# Mutations at a nanobody interface with a MerR-type domain

The surface covered by the nanobody was largely helical, running from a patch of charged side chains to a hydrophobic patch of phenylalanine and leucine. It belonged to an HTH merR-type domain-containing protein from Gammaproteobacteria.

Target sequence: MTHVYRIGEVAARTGCSPESIRHYEKLGLLPPPQRGEQGYRHYDQAALERISFIRHGRNLGLDLHSIQELLALSDHPDTDCSSADDIASRHLAHLEARIAKLQALADELRQVVHQCRGGQSRRLPNHPNAV

Starting nanobody: QVKLQQSGGGLVQPGGSLRLSCAASESISGFNSMGWYRQAPGNQRELVATINSDGSTDYADSVKGRFTISRDNAKNTVYLQMNNLEPGDTAVYYCNLLMGSGFLTLKDYWGQGTQVTVSS

Modelled complex:
């Protein structure tokens, strides 16, 4: 049985305001909304998933063009492998670079937290195997 | 997989307060939302409050100003503070976690339910 959501529940569960959802519809990132008996927008699970993906991609710093490209991979699984590989490879490379930067920052913060805790010794790096 | 353990609830007089808790069994990095639904006898389950990964919140109109959802990230726990309770708030309250499970897939996880009874 297909569950049907109204815009209020979709907004609440995705963190996208109704205004943002309508904006994405206008930009073509979402299909035109289905409407129920009283003209209210209806959303299914696929719409909820798509809206959530857009929200999280934006939170990760992807621009809307990048989000559109990634959604196109899902929308057109019959796309020739060369085009799909190029799109996916570019985004993978960018994501890996961002992960590396975030890991480096996390490592720095971890050292600060470790150093600030009472009763803990900071182990200094050394080069004993300059031996 | 992820298990949601609920606590709190019980019997309270009108105008009283209760606090519900819902703890996830493991880190829930990448979750979309956590929240609370409620179901009174003979009714469908309804959304009460949500908190999203960025901290934004949303409430059903019937509970705005009386209920507050909050999250403790260190404990992977969401709370519902319920003030000025009314007999119409009597229901089983269910914790919900909406979490990504693939490229474009989401999965719901539900707690076991907690009875809240507001009796005059």
């Amino acid at each position: 049985m297909t569950h049907v959501y109204r815009i209020g529940e979709v907004a609440a569960r995705t963190g996208c305001s109704p205004e943002s959802i309508r904006h994405y519809e206008k930009l073509g990132l979402l299909p035109p909304p289905q409407r129920g008996e009283q003209g209210y927008r209806h959303y299914d699970q696929a719409a909820l998933e798509r809206i959530s993906f857009i929200r999280h991609g934006r939170n990760l710093g992807l621009d809307l063009h990048s989000i559109q490209e990634l959604l196109a991979l899902s929308d057109h699984p019959d796309t020739d492998c060369s085009s799909a590989d190029d799109i996916a490879s570019r985004h993978l490379a960018h994501l890996e670079a961002r992960i590396a930067k975030l890991q480096a920052l996390a490592d720095e913060l971890r050292q600060v937290v470790h150093q600030c805790r009472g009763g803990q010794s900071r182990r200094l790096p050394n080069h004993p195997n300059a031996v | 997989q992820v298990k949601l353990q609920q606590s709190g609830g019980g019997l309270v007089q009108p105008g009283g307060s209760l606090r519900l808790s819902c703890a996830a069994s493991e880190s829930i990095s990448g979750f979309n939302s956590m929240g609370w639904y409620r179901q009174a006898p003979g009714n469908q389950r309804e959304l009460v409050a949500t908190i999203n990964s960025d901290g934004s919140t949303d409430y059903a109109d019937s509970v705005k100003g009386r209920f507050t959802i909050s999250r403790d990230n260190a404990k992977n726990t969401v709370y519902l503070q319920m003030n000025n309770l009314e007999p119409g708030d009597t229901a089983v309250y269910y914790c919900n976690l909406l979490m990504g499970s693939g490229f474009l897939t989401l999965k719901d996880y539900w707690g076991q339910g907690t009875q809240v009874t507001v009796s005059s």

All structures and changes in binding were computed, not measured. Numbering is sequential along each chain and follows no antibody scheme. Each candidate carried mutations in the nanobody and was compared with the reference, the best design up to that point.

## Asn96 to Tyr and Asp108 to Thr

Both CDR3 residues engaged target Arg13, Asn96 through a hydrogen bond and Asp108 through a salt bridge. Mutating them was strongly disfavored by the calculation. No reliable complex emerged, perhaps because the arginine had lost its complementary polar partners.

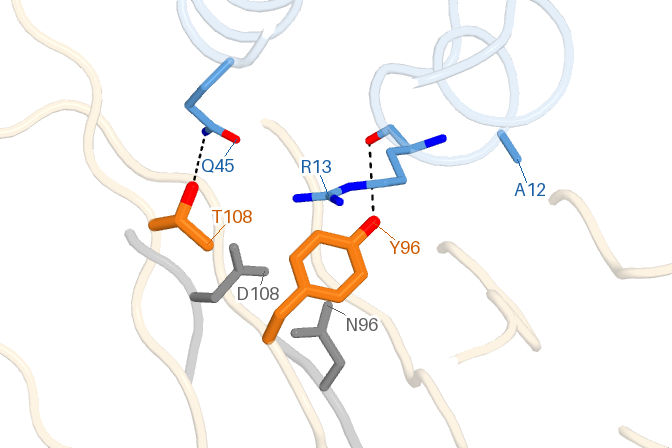
Asn96 to Tyr and Asp108 to Thr, with old side chains gray, new ones orange, and target Ala12, Arg13 and Gln45 blue. In every panel, a dashed line is a polar contact in that particular model; the text goes by what most predictions agree on, which may be fewer bonds.

## Asn32 to Val

Asn32 in CDR1 hydrogen-bonded to target Ser52 and His56. With valine, predicted affinity was higher, and this candidate became the reference. Val32 rested against His56, suggesting that nonpolar contact served better here than hydrogen bonds that compete with water.

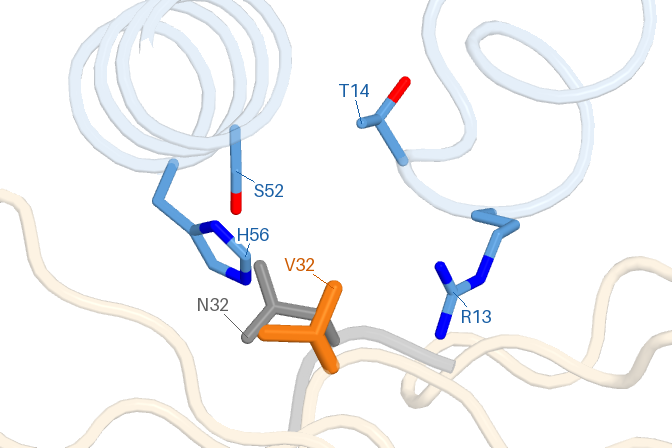
Asn32 to Val beside target Ser52 and His56.

## Phe103 to Trp and Leu106 to Arg

In CDR3, Phe103 lay against target Phe53 and Ser74, while Leu106 touched target Leu48, Glu49 and Ser52 and made a backbone hydrogen bond to Glu49. The candidate underperformed badly in silico. Its placement was uncertain, though either larger side chain might have crowded the interface.

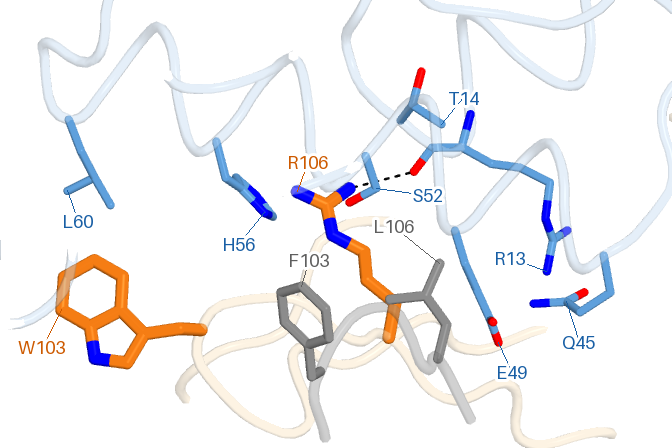
Phe103 to Trp and Leu106 to Arg, with target Glu49, Ser52 and His56.

## Ser33 to Ala and Asp54 to Gly

Ser33 in CDR1 touched target Arg13 and hydrogen-bonded to its backbone, and Asp54 in CDR2 formed a salt bridge with target Arg55. Trimming both was expected to hurt greatly. No dependable binding mode remained, plausibly because neither replacement could supply those polar bonds.

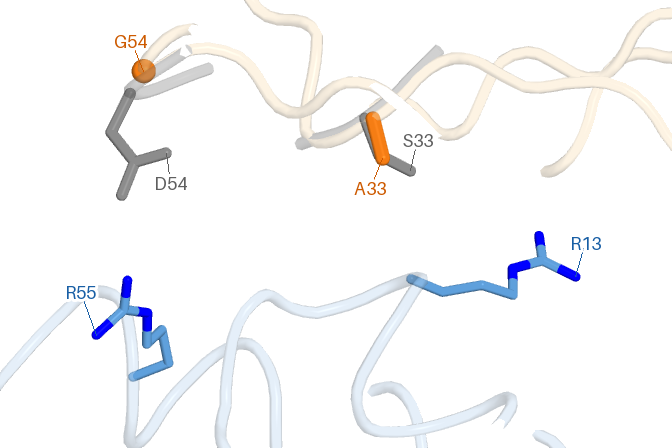
Ser33 to Ala and Asp54 to Gly, with target Arg13 and Arg55.

## Ser33 to Phe and Thr50 to Asp

The hydroxyl-bearing Ser33 and Thr50 (CDR2) bonded to the target backbone at Arg13 and Ala12, respectively. This pair of mutations came out far behind in the prediction. The nanobody could not be placed reliably, and bulk or charge so near the target backbone may have been responsible.

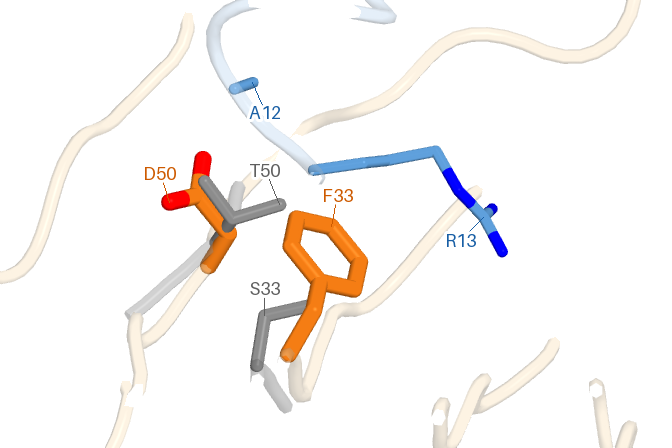
Ser33 to Phe and Thr50 to Asp near target Ala12 and Arg13.

## Val32 to Asn and Leu98 to Asp

Val32 contacted target His56, and Leu98 in CDR3 leaned on target Arg13. Predicted affinity was much lower, with no convincing complex. Because the starting design had accommodated Asn32, the charge replacing hydrophobic Leu98 was the likelier cause.

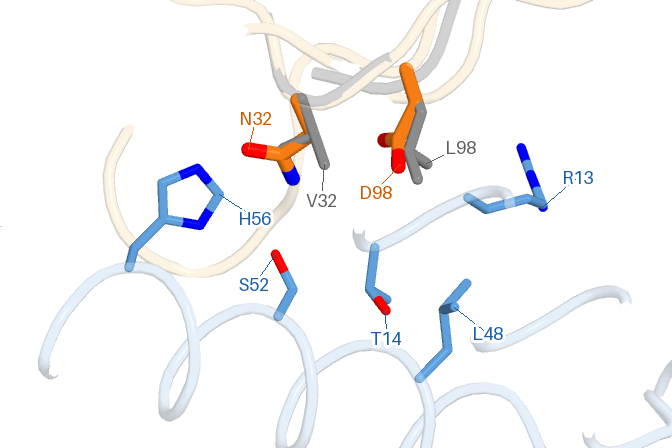
Val32 to Asn and Leu98 to Asp, overlaid on the earlier pose, with target Arg13 and His56.

## Asn52 to Leu and Thr105 to Ala

The nanobody's Asn52, in CDR2, hydrogen-bonded to the backbone of target Ala12, while Thr105 in CDR3 only grazed target Glu49. The candidate outperformed the reference in silico, and both mutations were carried forward.

Leu52 settled against target Arg13, and Ala105 remained marginal. The nanobody's Leu106 gained a backbone hydrogen bond to target Gln45 but lost contact with target Ser52. Added nonpolar cover for the arginine may have helped, although neither mutation was tested alone.

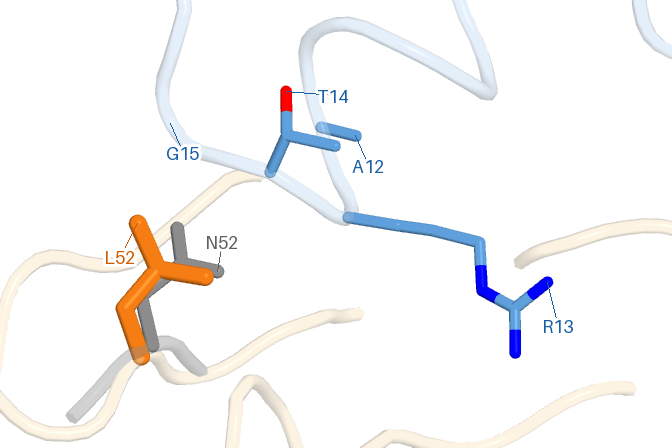
Asn52 to Leu beside target Ala12, Arg13 and Gly15.

## Leu98 to Ile

Leu98, which lay against target Arg13, was exchanged for its isomer. The calculation strongly disfavored this change and gave no trustworthy arrangement. With size and hydrophobicity preserved, shape probably mattered, since isoleucine branches closer to the backbone.

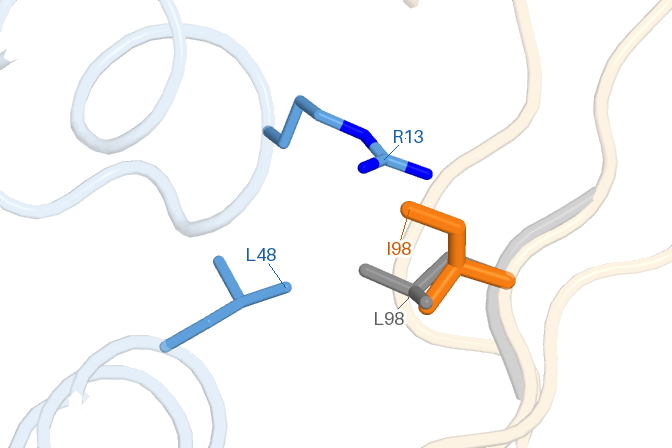
Leu98 to Ile, superposed on the earlier pose, with target Arg13 and Leu48.

## Ser33 to Tyr and Leu98 to Ile

Ser33 and Leu98 both touched target Arg13. Their joint replacement fell far behind in the prediction, without a settled binding mode. Ile98 alone had done the same, so little could be learned about the tyrosine.

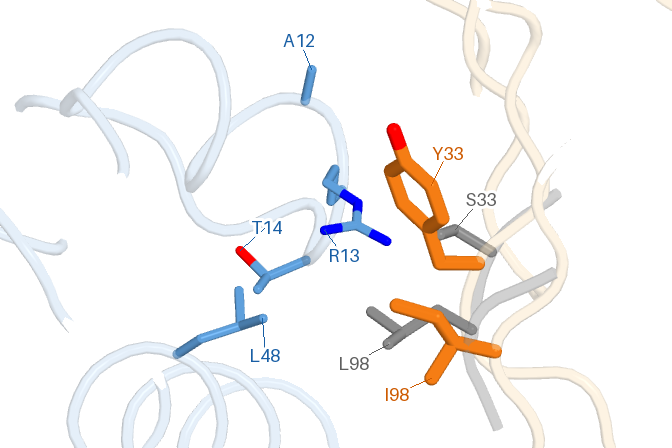
Ser33 to Tyr and Leu98 to Ile, overlaid on the earlier pose, with target Ala12, Arg13 and Leu48.

## Leu98 to Trp and Phe103 to Trp

In the reference, Leu98 met target Arg13, and Phe103 met target Phe53 and Ser74. With two tryptophans, predicted affinity was lower.

Trp98 spread across target Arg13, Thr14, Leu48, Glu49 and Ser52, and Trp103 across target Phe53, His56, Gly57, Leu60 and Leu62. However, Asn96 lost its bond to target Arg13, Leu104 its contact with target Leu71, and Leu106 its bond to target Gln45. The large rings apparently gained surface by displacing more useful interactions.

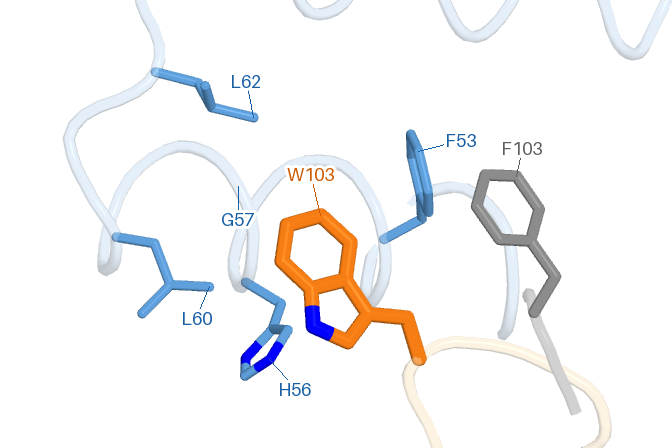
Phe103 to Trp, with the old nanobody superposed on the new pose, near target Phe53, His56 and Leu60.

## Leu52 to Ala and Phe103 to Tyr

Leu52 covered target Arg13, while Phe103 adjoined target Phe53 and Ser74. Together, the mutations were expected to hurt. Tyr103 kept those contacts and bonded to the backbone of target Leu70, but Ala52 merely brushed target Gly15. Leu104 parted from target Leu71, and Leu106 exchanged its bond to target Gln45 for contact with target Ser52. The losses seemingly outweighed the new hydrogen bond.

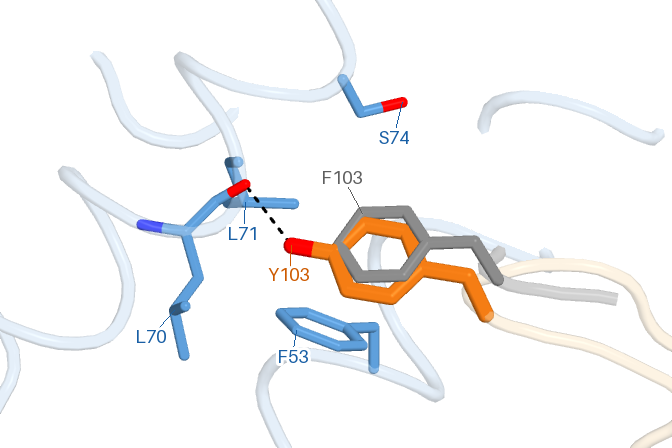
Phe103 to Tyr among target Phe53, Leu70, Leu71 and Ser74.

## Leu52 to Val and Leu106 to Ala

Leu52 rested on target Arg13. Leu106 touched target Leu48 and Glu49, with backbone bonds to Gln45 and Glu49. Shortening both leucines left predicted affinity much lower.

Val52 contacted target Gly15 instead, Ala106 retained only its packing against target Glu49, and Leu98 shifted from target Arg13 to Leu48. The smaller side chains probably left the interface underfilled.

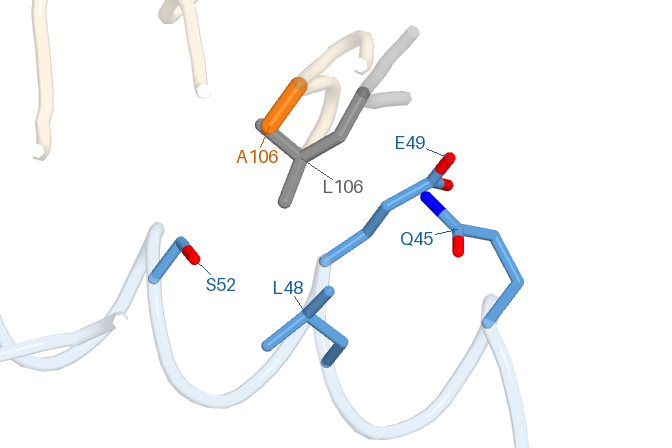
Leu106 to Ala near target Gln45, Leu48 and Glu49.

## Leu52 to Gly

This mutation removed the Leu52 side chain from beside target Arg13. It underperformed in silico. Gly52 made no persistent contact, supporting a role for leucine's reach, although greater loop flexibility could also have contributed.

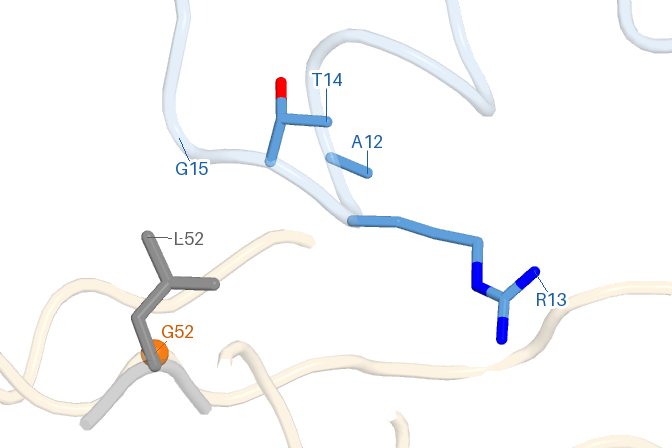
Leu52 to Gly beside target Ala12, Arg13 and Gly15.

## Asp108 to Tyr

Asp108 paired its negative charge with target Arg13. Tyrosine was heavily disfavored by the calculation, which found no well-defined complex. Loss of the salt bridge was a likely reason, consistent with the earlier candidate carrying Thr108.

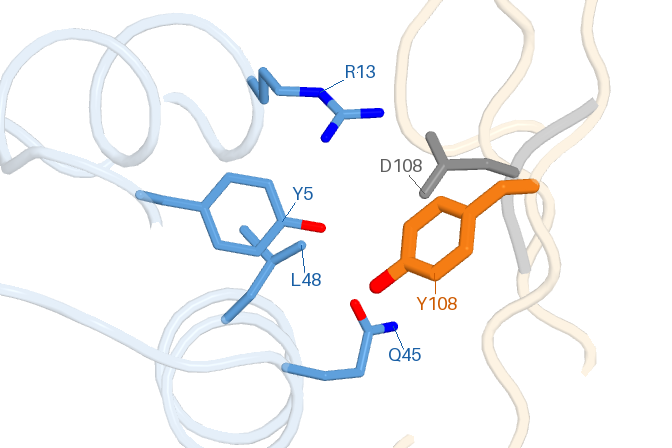
Asp108 to Tyr, overlaid on the earlier pose, with target Tyr5, Arg13 and Gln45.

## Leu98 to Asp and Leu106 to Phe

Leu98 flanked target Arg13, and Leu106 sat against target Leu48 and Glu49. The double mutation was expected to hurt severely, and its geometry was unresolved. Aspartate might seem a natural partner for arginine, but it probably could not replace leucine's packing. The phenylalanine's share was unknown.

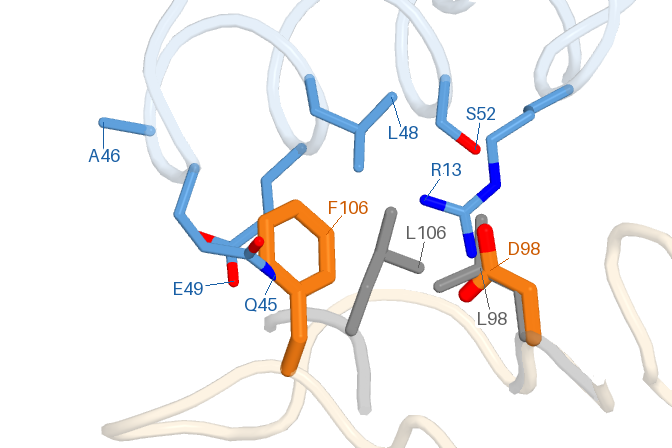
Leu98 to Asp and Leu106 to Phe, superposed on the earlier pose, with target Arg13, Leu48 and Glu49.

## Leu52 to Glu and Leu106 to Asn

Leu52 offered nonpolar surface to target Arg13, as Leu106 did to target Leu48 and Glu49. The polar replacements came out far behind in the prediction. No credible placement was found, possibly because burying these groups cost too much hydration.

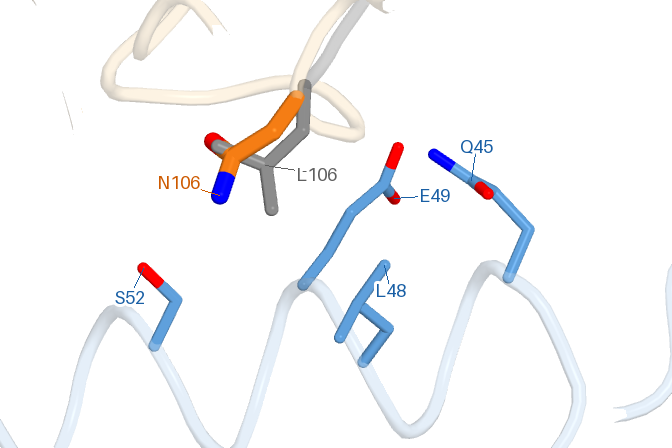
Leu106 to Asn, overlaid on the earlier pose, with target Gln45, Leu48 and Glu49.

## Asp58 to Asn and Gly100 to Arg

Asp58 in CDR2 touched target Ala12, whereas Gly100 in CDR3 had no lasting contact. The candidate was favored by the calculation and became the reference. Asn58 still touched Ala12, while Arg100 hydrogen-bonded to the side chain and backbone of target Ser52 and lay against target His56. These new contacts offered a plausible explanation, though removing the charge of Asp58 may also have counted.

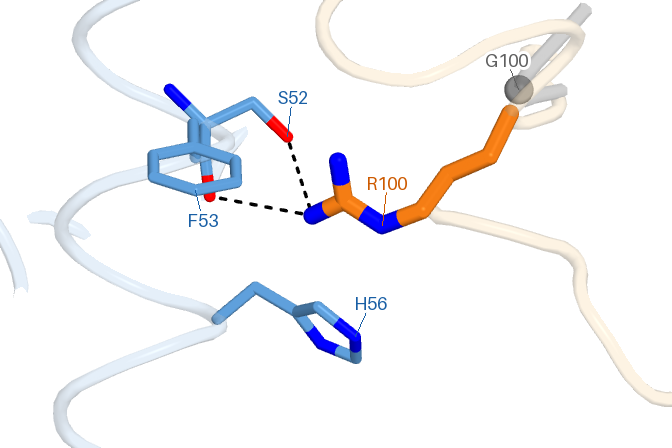
Gly100 to Arg beside target Ser52, Phe53 and His56.

## The resulting nanobody and the target's preferences

The best design combined Asn32 to Val, Asn52 to Leu, Asp58 to Asn, Gly100 to Arg and Thr105 to Ala. It came out far ahead of the start in the prediction, with an interface modelled at moderate confidence.

Final nanobody: QVKLQQSGGGLVQPGGSLRLSCAASESISGFVSMGWYRQAPGNQRELVATILSDGSTNYADSVKGRFTISRDNAKNTVYLQMNNLEPGDTAVYYCNLLMRSGFLALKDYWGQGTQVTVSS

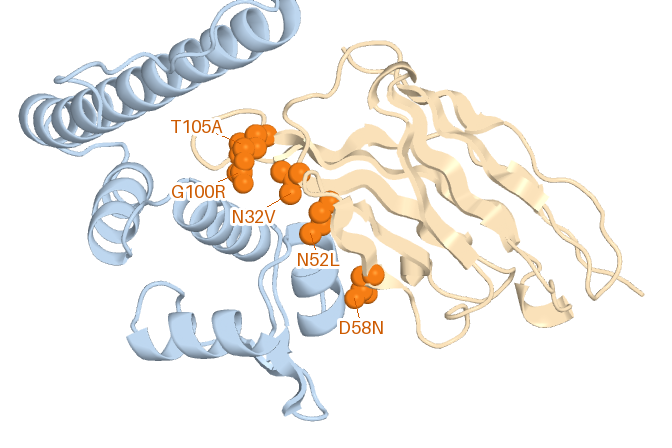
The final complex, with the target pale blue, the nanobody pale orange and side chains differing from the start as orange spheres.

The predictions favored surrounding target Arg13 with mixed chemistry: a negative charge from Asp108, hydrogen bonds from Asn96 and framework Tyr37, and packing from Ser33, Leu52 and Leu98. Nearby, the nanobody's Tyr37 and Leu47 met target Glu9, and its Thr50 and Asn58 met target Ala12.

In CDR3, they favored hydrophobic Phe103 and Leu104 against the patch around target Phe53, and Leu106 beside target Leu48 and Glu49. The long, polar Arg100 reached target Ser52 and His56. Valine was preferred to asparagine at nanobody position 32, although it was no longer among the final contacts.

The clearest changes to avoid, each disfavored on its own, were Leu98 to Ile, Asp108 to Tyr and, less severely, Leu52 to Gly. Candidates that replaced Ser33 or Leu106, or enlarged Phe103, also fell behind in the prediction, but each carried a second mutation, so those preferences were less certain.